# Fitting a minibinder to a loop-rich bacterial surface

The surface covered by the binder on the bacterial UPF0102 protein Flav3CDRAFT_0139 consists mostly of loops, with contributions from strands and a helix. It offers nonpolar side chains, charged groups and backbone atoms that can form hydrogen bonds.

Target sequence: MAFHNDLGAKGERIAQEYLISKGYEIRAVNYRHRKAEIDIIALHENFLIVVEVKTRTAPTIVPLIQLVPPSKINHLIRAANYYMNRHKVHKEARFDIVYITMKAHSYDLEHLKDAFYHF

Starting minibinder, 66 residues: SEMLDLLQEYNSRLGALLRAGAPAEEGRRVYREARSALEAAGIPPEAIEVVMEHLGRTLAAIEARN

Computed backbone of the complex, before any changes:
């Protein structure tokens, strides 16, 4: 739906501005590789940060936070590795989720650092 | 939120156990502790089950190393 696409784009801009405000260096947005699209790739401290942005409008959805499925995790890992090899980034990858709950004239933001592990 | 803080704490602890090759019993103890902490924090049961599903993926990996 068109409104849904606009909501996702707004959430991604909010997440980018938040990360920049926290000292993250944004390296790519909507980076595609094979079956994966990484919403935001950033550098922070000694990590390459892969960020998944999840945006919702209804407060009743917050307690039922949807987590990244295992199949998507594997695709995100491969995409992150490809990015690091291509751009010669010699850092460890960290996988974060940014949850944004849109309100009428504001938003709540939660930043879950190191949200999942590859093993 | 308190739910996300607890998720991050216990996810990190299970991840550390996985990397250390810890016995499955230690993973199960941390998993039970996480549920108790979520209950004590007053987190709704439906949300607890979502968090426990996520943590359960890491616990399953720890158990598979037996």
């Amino acid at each position: 739906m068109a409104f849904h696409n606009d909501l996702g784009a707004k959430g991604e801009r909010i997440a980018q501005e938040y990360l920049i405000s926290k000292g993250y260096e944004i390296r790519a947005v909507n980076y595609r590789h094979r079956k994966a699209e990484i919403d935001i790739i950033a550098l922070h401290e000694n990590f390459l940060i892969v960020v998944e942005v999840k945006t919702r409008t209804a407060p009743t959805i917050v307690p039922l936070i949807q987590l990244v499925p295992p199949s998507k995790i594997n695709h995100l890992i491969r995409a992150a590795n490809y990015y690091m090899n291509r751009h010669k980034v010699h850092k460890e990858a960290r996988f974060d989720i940014v949850y944004i709950t849109m309100k009428a004239h504001s938003y709540d933001l939660e930043h879950l650092k190191d949200a999942f592990y590859h093993f | 939120s308190e739910m996300l803080d607890l998720l991050q704490e216990y996810n990190s602890r299970l991840g550390a156990l996985l990397r250390a090759g810890a016995p499955a019993e230690e993973g199960r103890r941390v998993y039970r502790e996480a549920r108790s902490a979520l209950e004590a924090a007053g987190i709704p049961p439906e949300a607890i089950e979502v968090v426990m599903e996520h943590l359960g993926r890491t616990l399953a990996a720890i158990e598979a190393r037996n």

All structures and outcomes here are computed rather than measured, and real binding may differ. Each mutant is compared with the parent sequence, the best design so far. Mutated positions always belong to the binder.

## L to H at position 4, E to F at position 46

Problem: True or false: would these mutations in helices 1 and 3 cost some binding?

Solution: True, predicted binding falls. Neither the start nor the mutant docks reliably, so contacts cannot explain why.

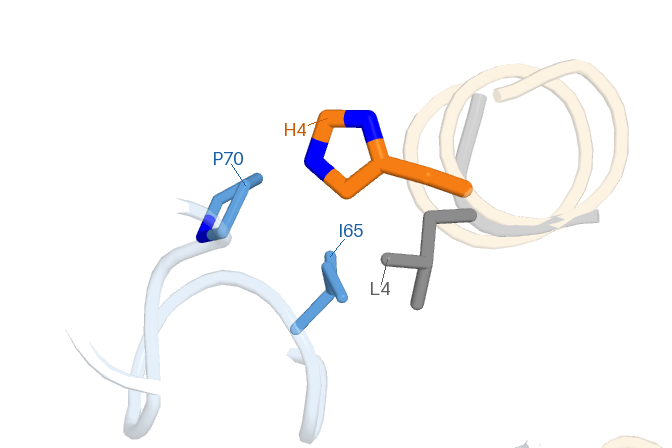
L to H at position 4, overlaid near target I65 and P70, with the old side chain gray, the new one orange and target residues blue. Each close-up shows one of several predicted models, with close polar atoms joined by dashes; the text follows the consensus of the predictions, so the two can differ.

## A to K at position 47

Problem: What is the expected outcome of adding this positive charge to helix 3?

Solution: Binding is likely impaired. The binder's placement stays uncertain, leaving the cause open.

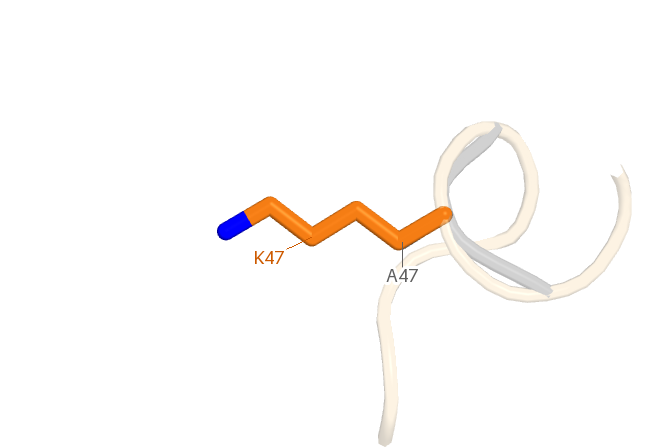
A to K at position 47, overlaid, with no target residue close enough to draw.

## L to A at position 18

Problem: Would trimming this helix 1 side chain compromise the binder's hold?

Solution: Unlikely; the predicted hold stays about the same. There are no dependable contacts to compare, and L18 is kept.

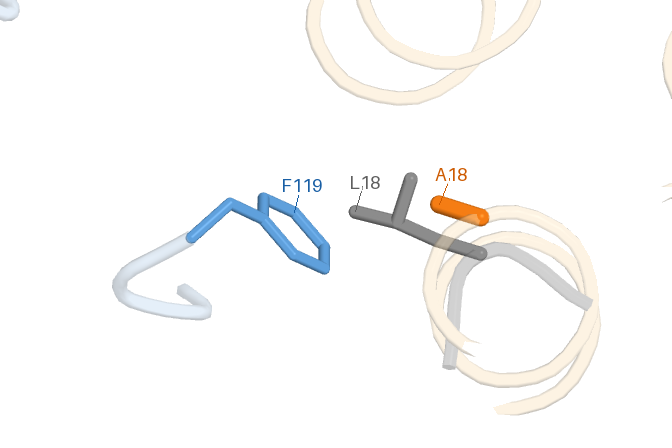
L to A at position 18 near target F119.

## S to H at position 1, R to L at position 19

Problem: True or false: would changing the chain's tip and helix 1 this way weaken binding?

Solution: True, a loss is expected. With no trustworthy structure and two simultaneous mutations, neither can be singled out.

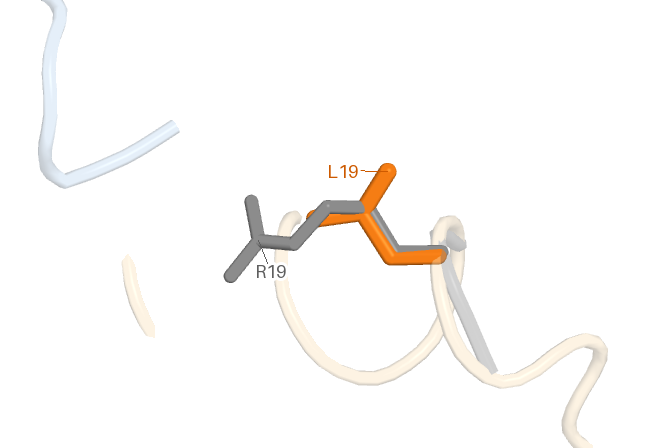
R to L at position 19, overlaid, with no target residue in drawing range.

## Q to A at position 8, A to K at position 61

Problem: How should binding respond to removing an amide from helix 1 and adding a charge to helix 3?

Solution: It is predicted to weaken. The docking remains too uncertain to supply a reason.

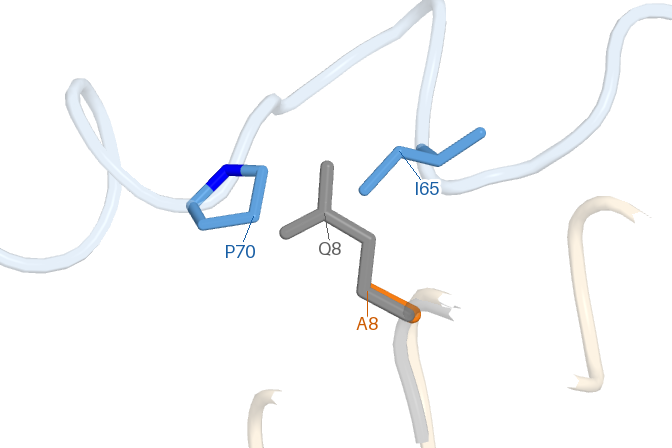
Q to A at position 8, overlaid near target I65 and P70.

## S to E at position 12

Problem: Would this longer, acidic side chain in helix 1 loosen the hold?

Solution: Yes, the modelled hold loosens, though no reliable contact accounts for it.

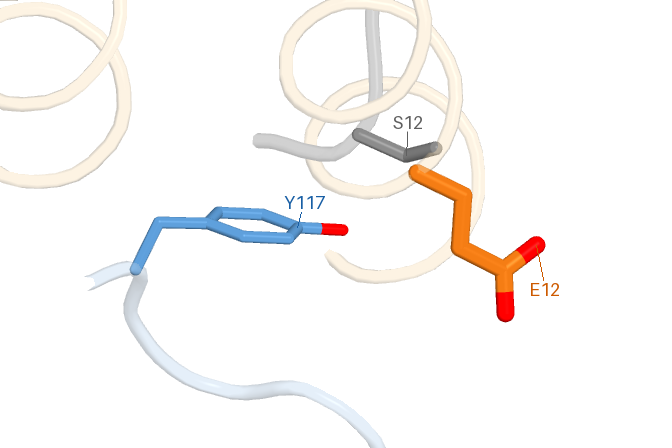
S to E at position 12 near target Y117.

## N to R at position 11, A to L at position 47

Problem: True or false: would these larger residues in helices 1 and 3 cost binding?

Solution: True, computed binding declines. The interface is unresolved, and either mutation could be responsible.

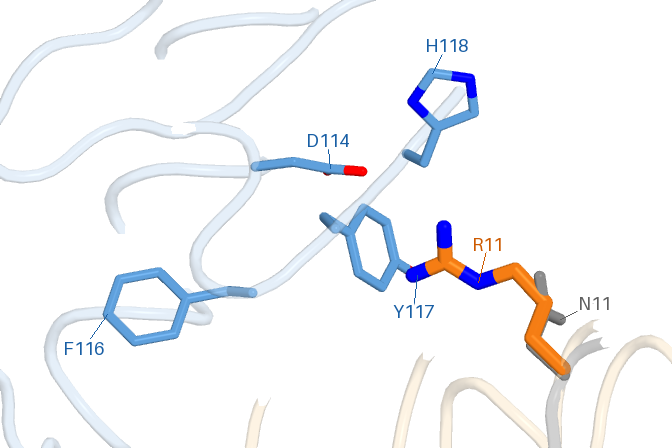
N to R at position 11, overlaid near target D114, F116, Y117 and H118.

## R to Y at position 19

Problem: What is expected from trading this helix 1 charge for an aromatic ring?

Solution: Predicted binding is impaired. This lone mutation suggests that arginine is useful, without revealing a partner.

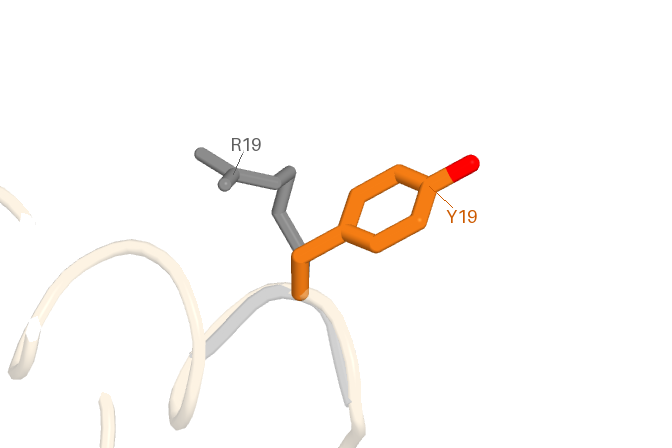
R to Y at position 19, overlaid, with no target residue near enough to show.

## L to K at position 7, Q to L at position 8

Problem: Would reversing this nonpolar and polar pattern in helix 1 compromise the hold?

Solution: Yes, a weaker hold is expected. Neither sequence settles convincingly on the target, so the cause is unknown.

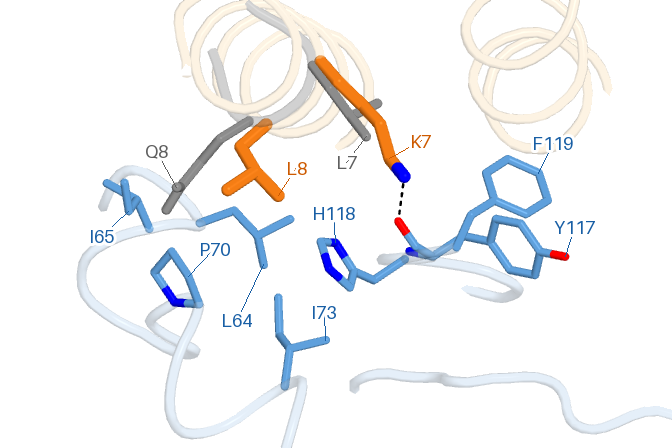
L to K at position 7 and Q to L at position 8, overlaid near target residues including L64, I65 and Y117.

## L to W at position 18, T to F at position 58

Problem: True or false: would these aromatic residues in helices 1 and 3 reduce binding?

Solution: False; predicted binding is roughly retained. Placement is still doubtful, and the start remains the parent sequence.

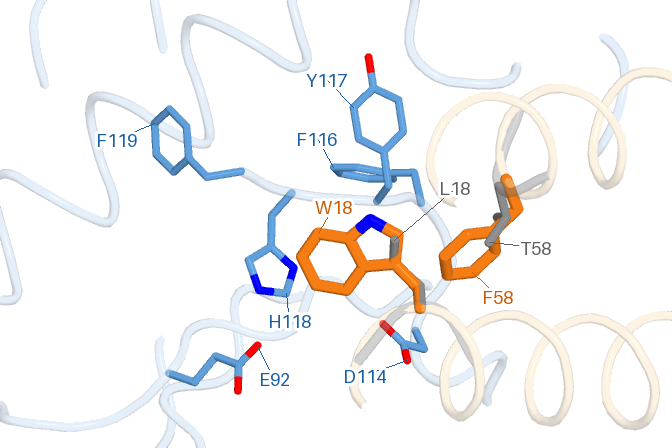
L to W at position 18 and T to F at position 58, overlaid near target residues including F116, Y117 and F119.

## H to Q at position 54

Problem: How should replacing this helix 3 ring with an amide affect binding?

Solution: Binding is expected to suffer, with no reliable contacts to explain it. H54 stays.

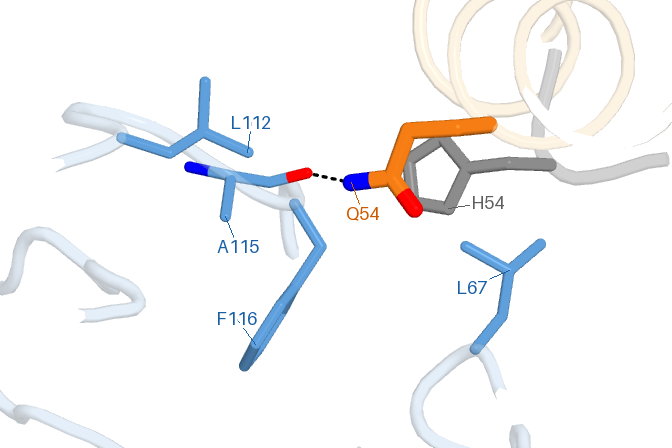
H to Q at position 54 near target L67, L112, A115 and F116.

## L to M at position 4

Problem: Would an unbranched nonpolar side chain here in helix 1 compromise the hold?

Solution: Unlikely; the hold is predicted to tighten. The previously uncertain binder now takes a defined position, with M4 resting against target I65, Y99 and E110. Flexible methionine may fit this patch better than branched leucine or the histidine tried in a double mutant. This mutant becomes the parent sequence.

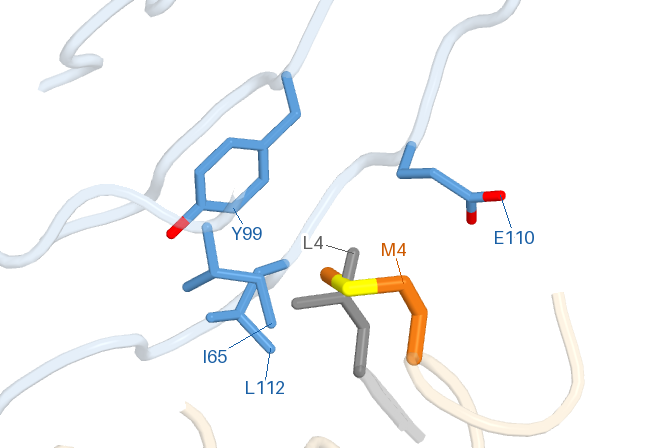
L to M at position 4 near target I65, Y99, E110 and L112.

## R to W at position 19

Problem: True or false: would this bulky ring in helix 1 cost binding?

Solution: True, and the predicted loss is large. R19 only grazes target D114 and Y117, yet the tryptophan mutant no longer docks reliably. A positive charge near acidic D114 may matter, consistent with the earlier tyrosine and leucine mutants.

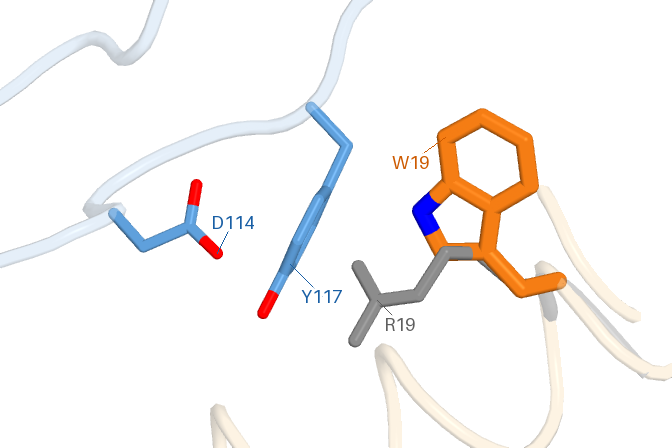
R to W at position 19, overlaid on the parent's pose near target D114 and Y117.

## V to A at position 50, R to Q at position 57

Problem: What is the expected outcome of shortening both helix 3 side chains?

Solution: Predicted binding improves greatly. A50 touches target I65, as valine does, and Q57 keeps arginine's contact with target L67 and its hydrogen bond to the V68 backbone. Binder H54 loses contact with L67. These contacts do not explain the gain, and this mutant cannot apportion credit. Both mutations are carried forward.

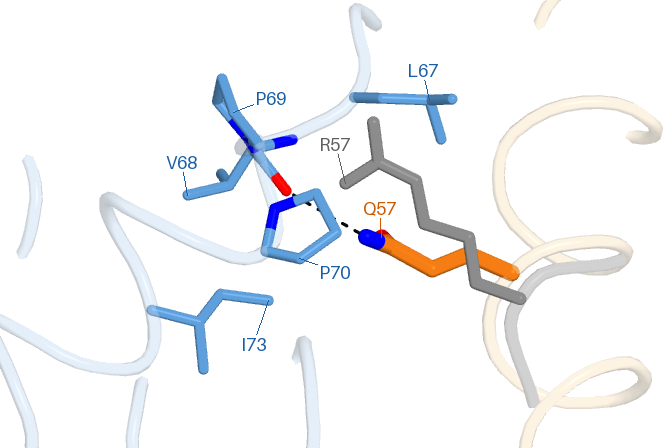
R to Q at position 57 near target L67, V68, P69, P70 and I73.

## R to L at position 19

Problem: Would this nonpolar helix 1 replacement, made alone, compromise the hold?

Solution: Yes, the modelled hold weakens sharply. In the current parent sequence, R19 forms a salt bridge with target D114. Leucine cannot, and the binder's placement becomes uncertain. Every replacement tried here removes the charge, which plausibly explains their shared decline.

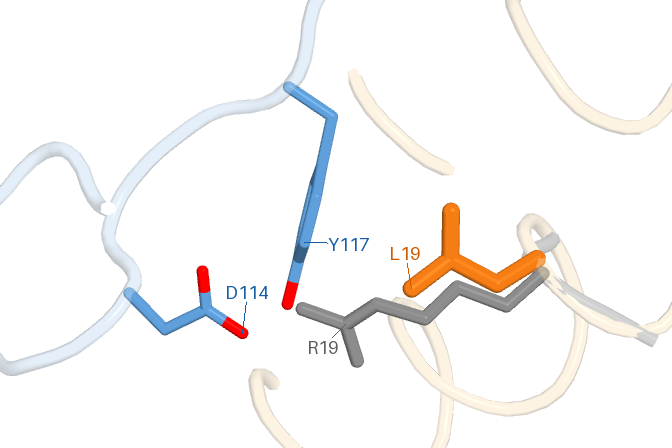
R to L at position 19, overlaid on the parent's pose near target D114 and Y117.

## T to I at position 58

Problem: True or false: would making this helix 3 residue more hydrophobic cost binding?

Solution: True, computed binding drops. Both residues lie against target Y117, but binder N11 loses its hydrogen bond to the target's A115 backbone. Isoleucine may shift the fit. Bulk alone is a doubtful explanation, since phenylalanine is tolerated in an earlier double mutant. T58 stays.

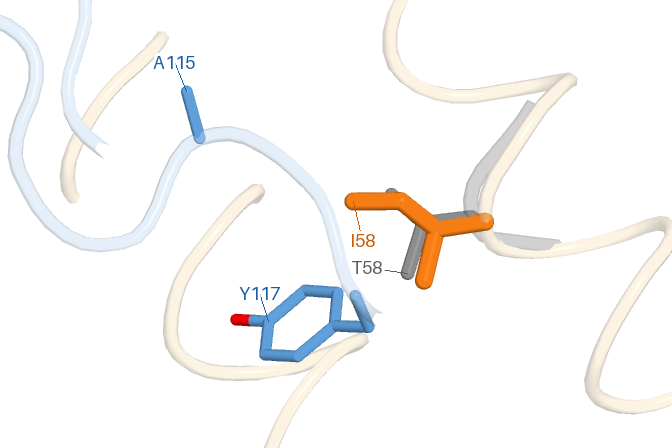
T to I at position 58 near target A115 and Y117.

## A to E at position 47

Problem: How should this negative charge in helix 3 affect binding?

Solution: Binding is expected to improve. A47 only brushes target V62, whereas E47 rests on P63 and hydrogen bonds to the L64 backbone. Binder M3 and M4 also gain contact with L64. Glutamate's side chain can accept a backbone hydrogen bond, which may distinguish it from the lysine and leucine tried in the starting background. E47 joins the parent sequence.

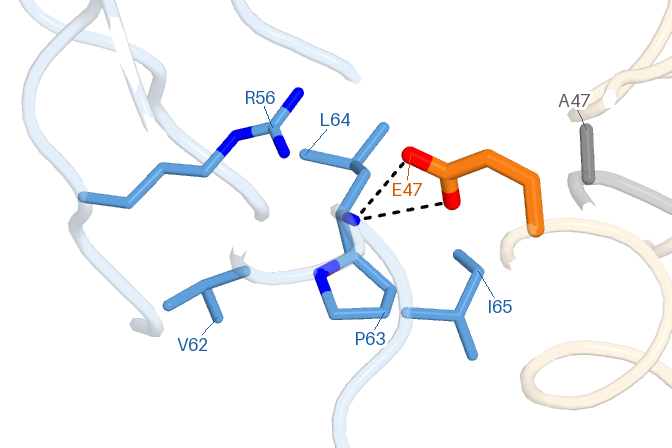
A to E at position 47 near target R56, V62, P63, L64 and I65.

## Q to R at position 57

Problem: Would restoring this helix 3 arginine compromise the hold?

Solution: Yes, the predicted hold weakens. Arginine keeps the contact with target L67 and the bond to the V68 backbone, and also reaches P70, so contacts do not explain the loss. The reversal does isolate a preference for glutamine in this background, and Q57 stays.

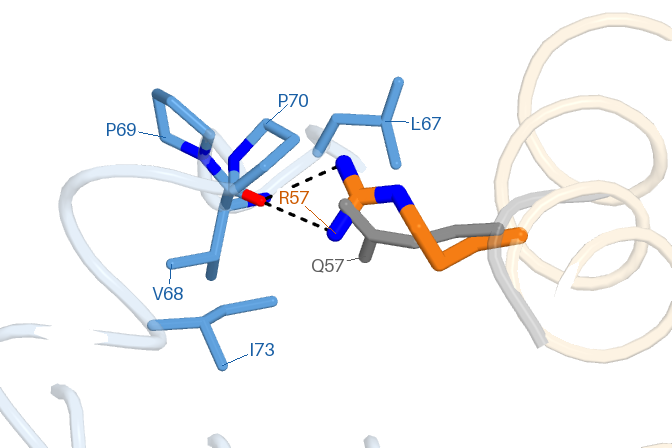
Q to R at position 57 near target L67, V68, P69, P70 and I73.

## What the target asks of a binder

The best design carries L to M at position 4, A to E at position 47, V to A at position 50 and R to Q at position 57. Its interface is confidently modelled, and its predicted binding is far better than the start's.

Final sequence: SEMMDLLQEYNSRLGALLRAGAPAEEGRRVYREARSALEAAGIPPEEIEAVMEHLGQTLAAIEARN

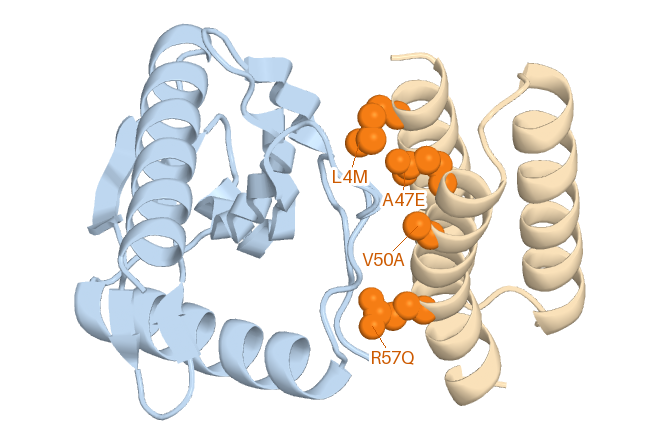
The final complex, with the target pale blue, the binder pale orange and side chains that differ from the start as orange spheres.

In helix 1, the predictions favor nonpolar M3, M4 and L7 over target L64, I65 and L112, with flexible M4 also reaching Y99 and E110. The amides of binder Q8 and N11 bond to the target backbone from K113 to A115, L18 covers target Y117, and positive R19 pairs with target D114.

In helix 3, they favor glutamate at position 47 for the target's L64 backbone and glutamine at position 57 for its V68 backbone. Small A50 lies against target P63 and I65, though its own contribution is untested. Binder H54 meets target I65 and A115, while T58 and A61 touch target Y117 and F119, respectively.

Above all, the predictions discourage removing the charge at position 19. They also disfavor glutamate at 12, lysine at 47, glutamine at 54, arginine at 57 and isoleucine at 58. On this surface, a side chain that touches more of the target is not necessarily expected to bind better.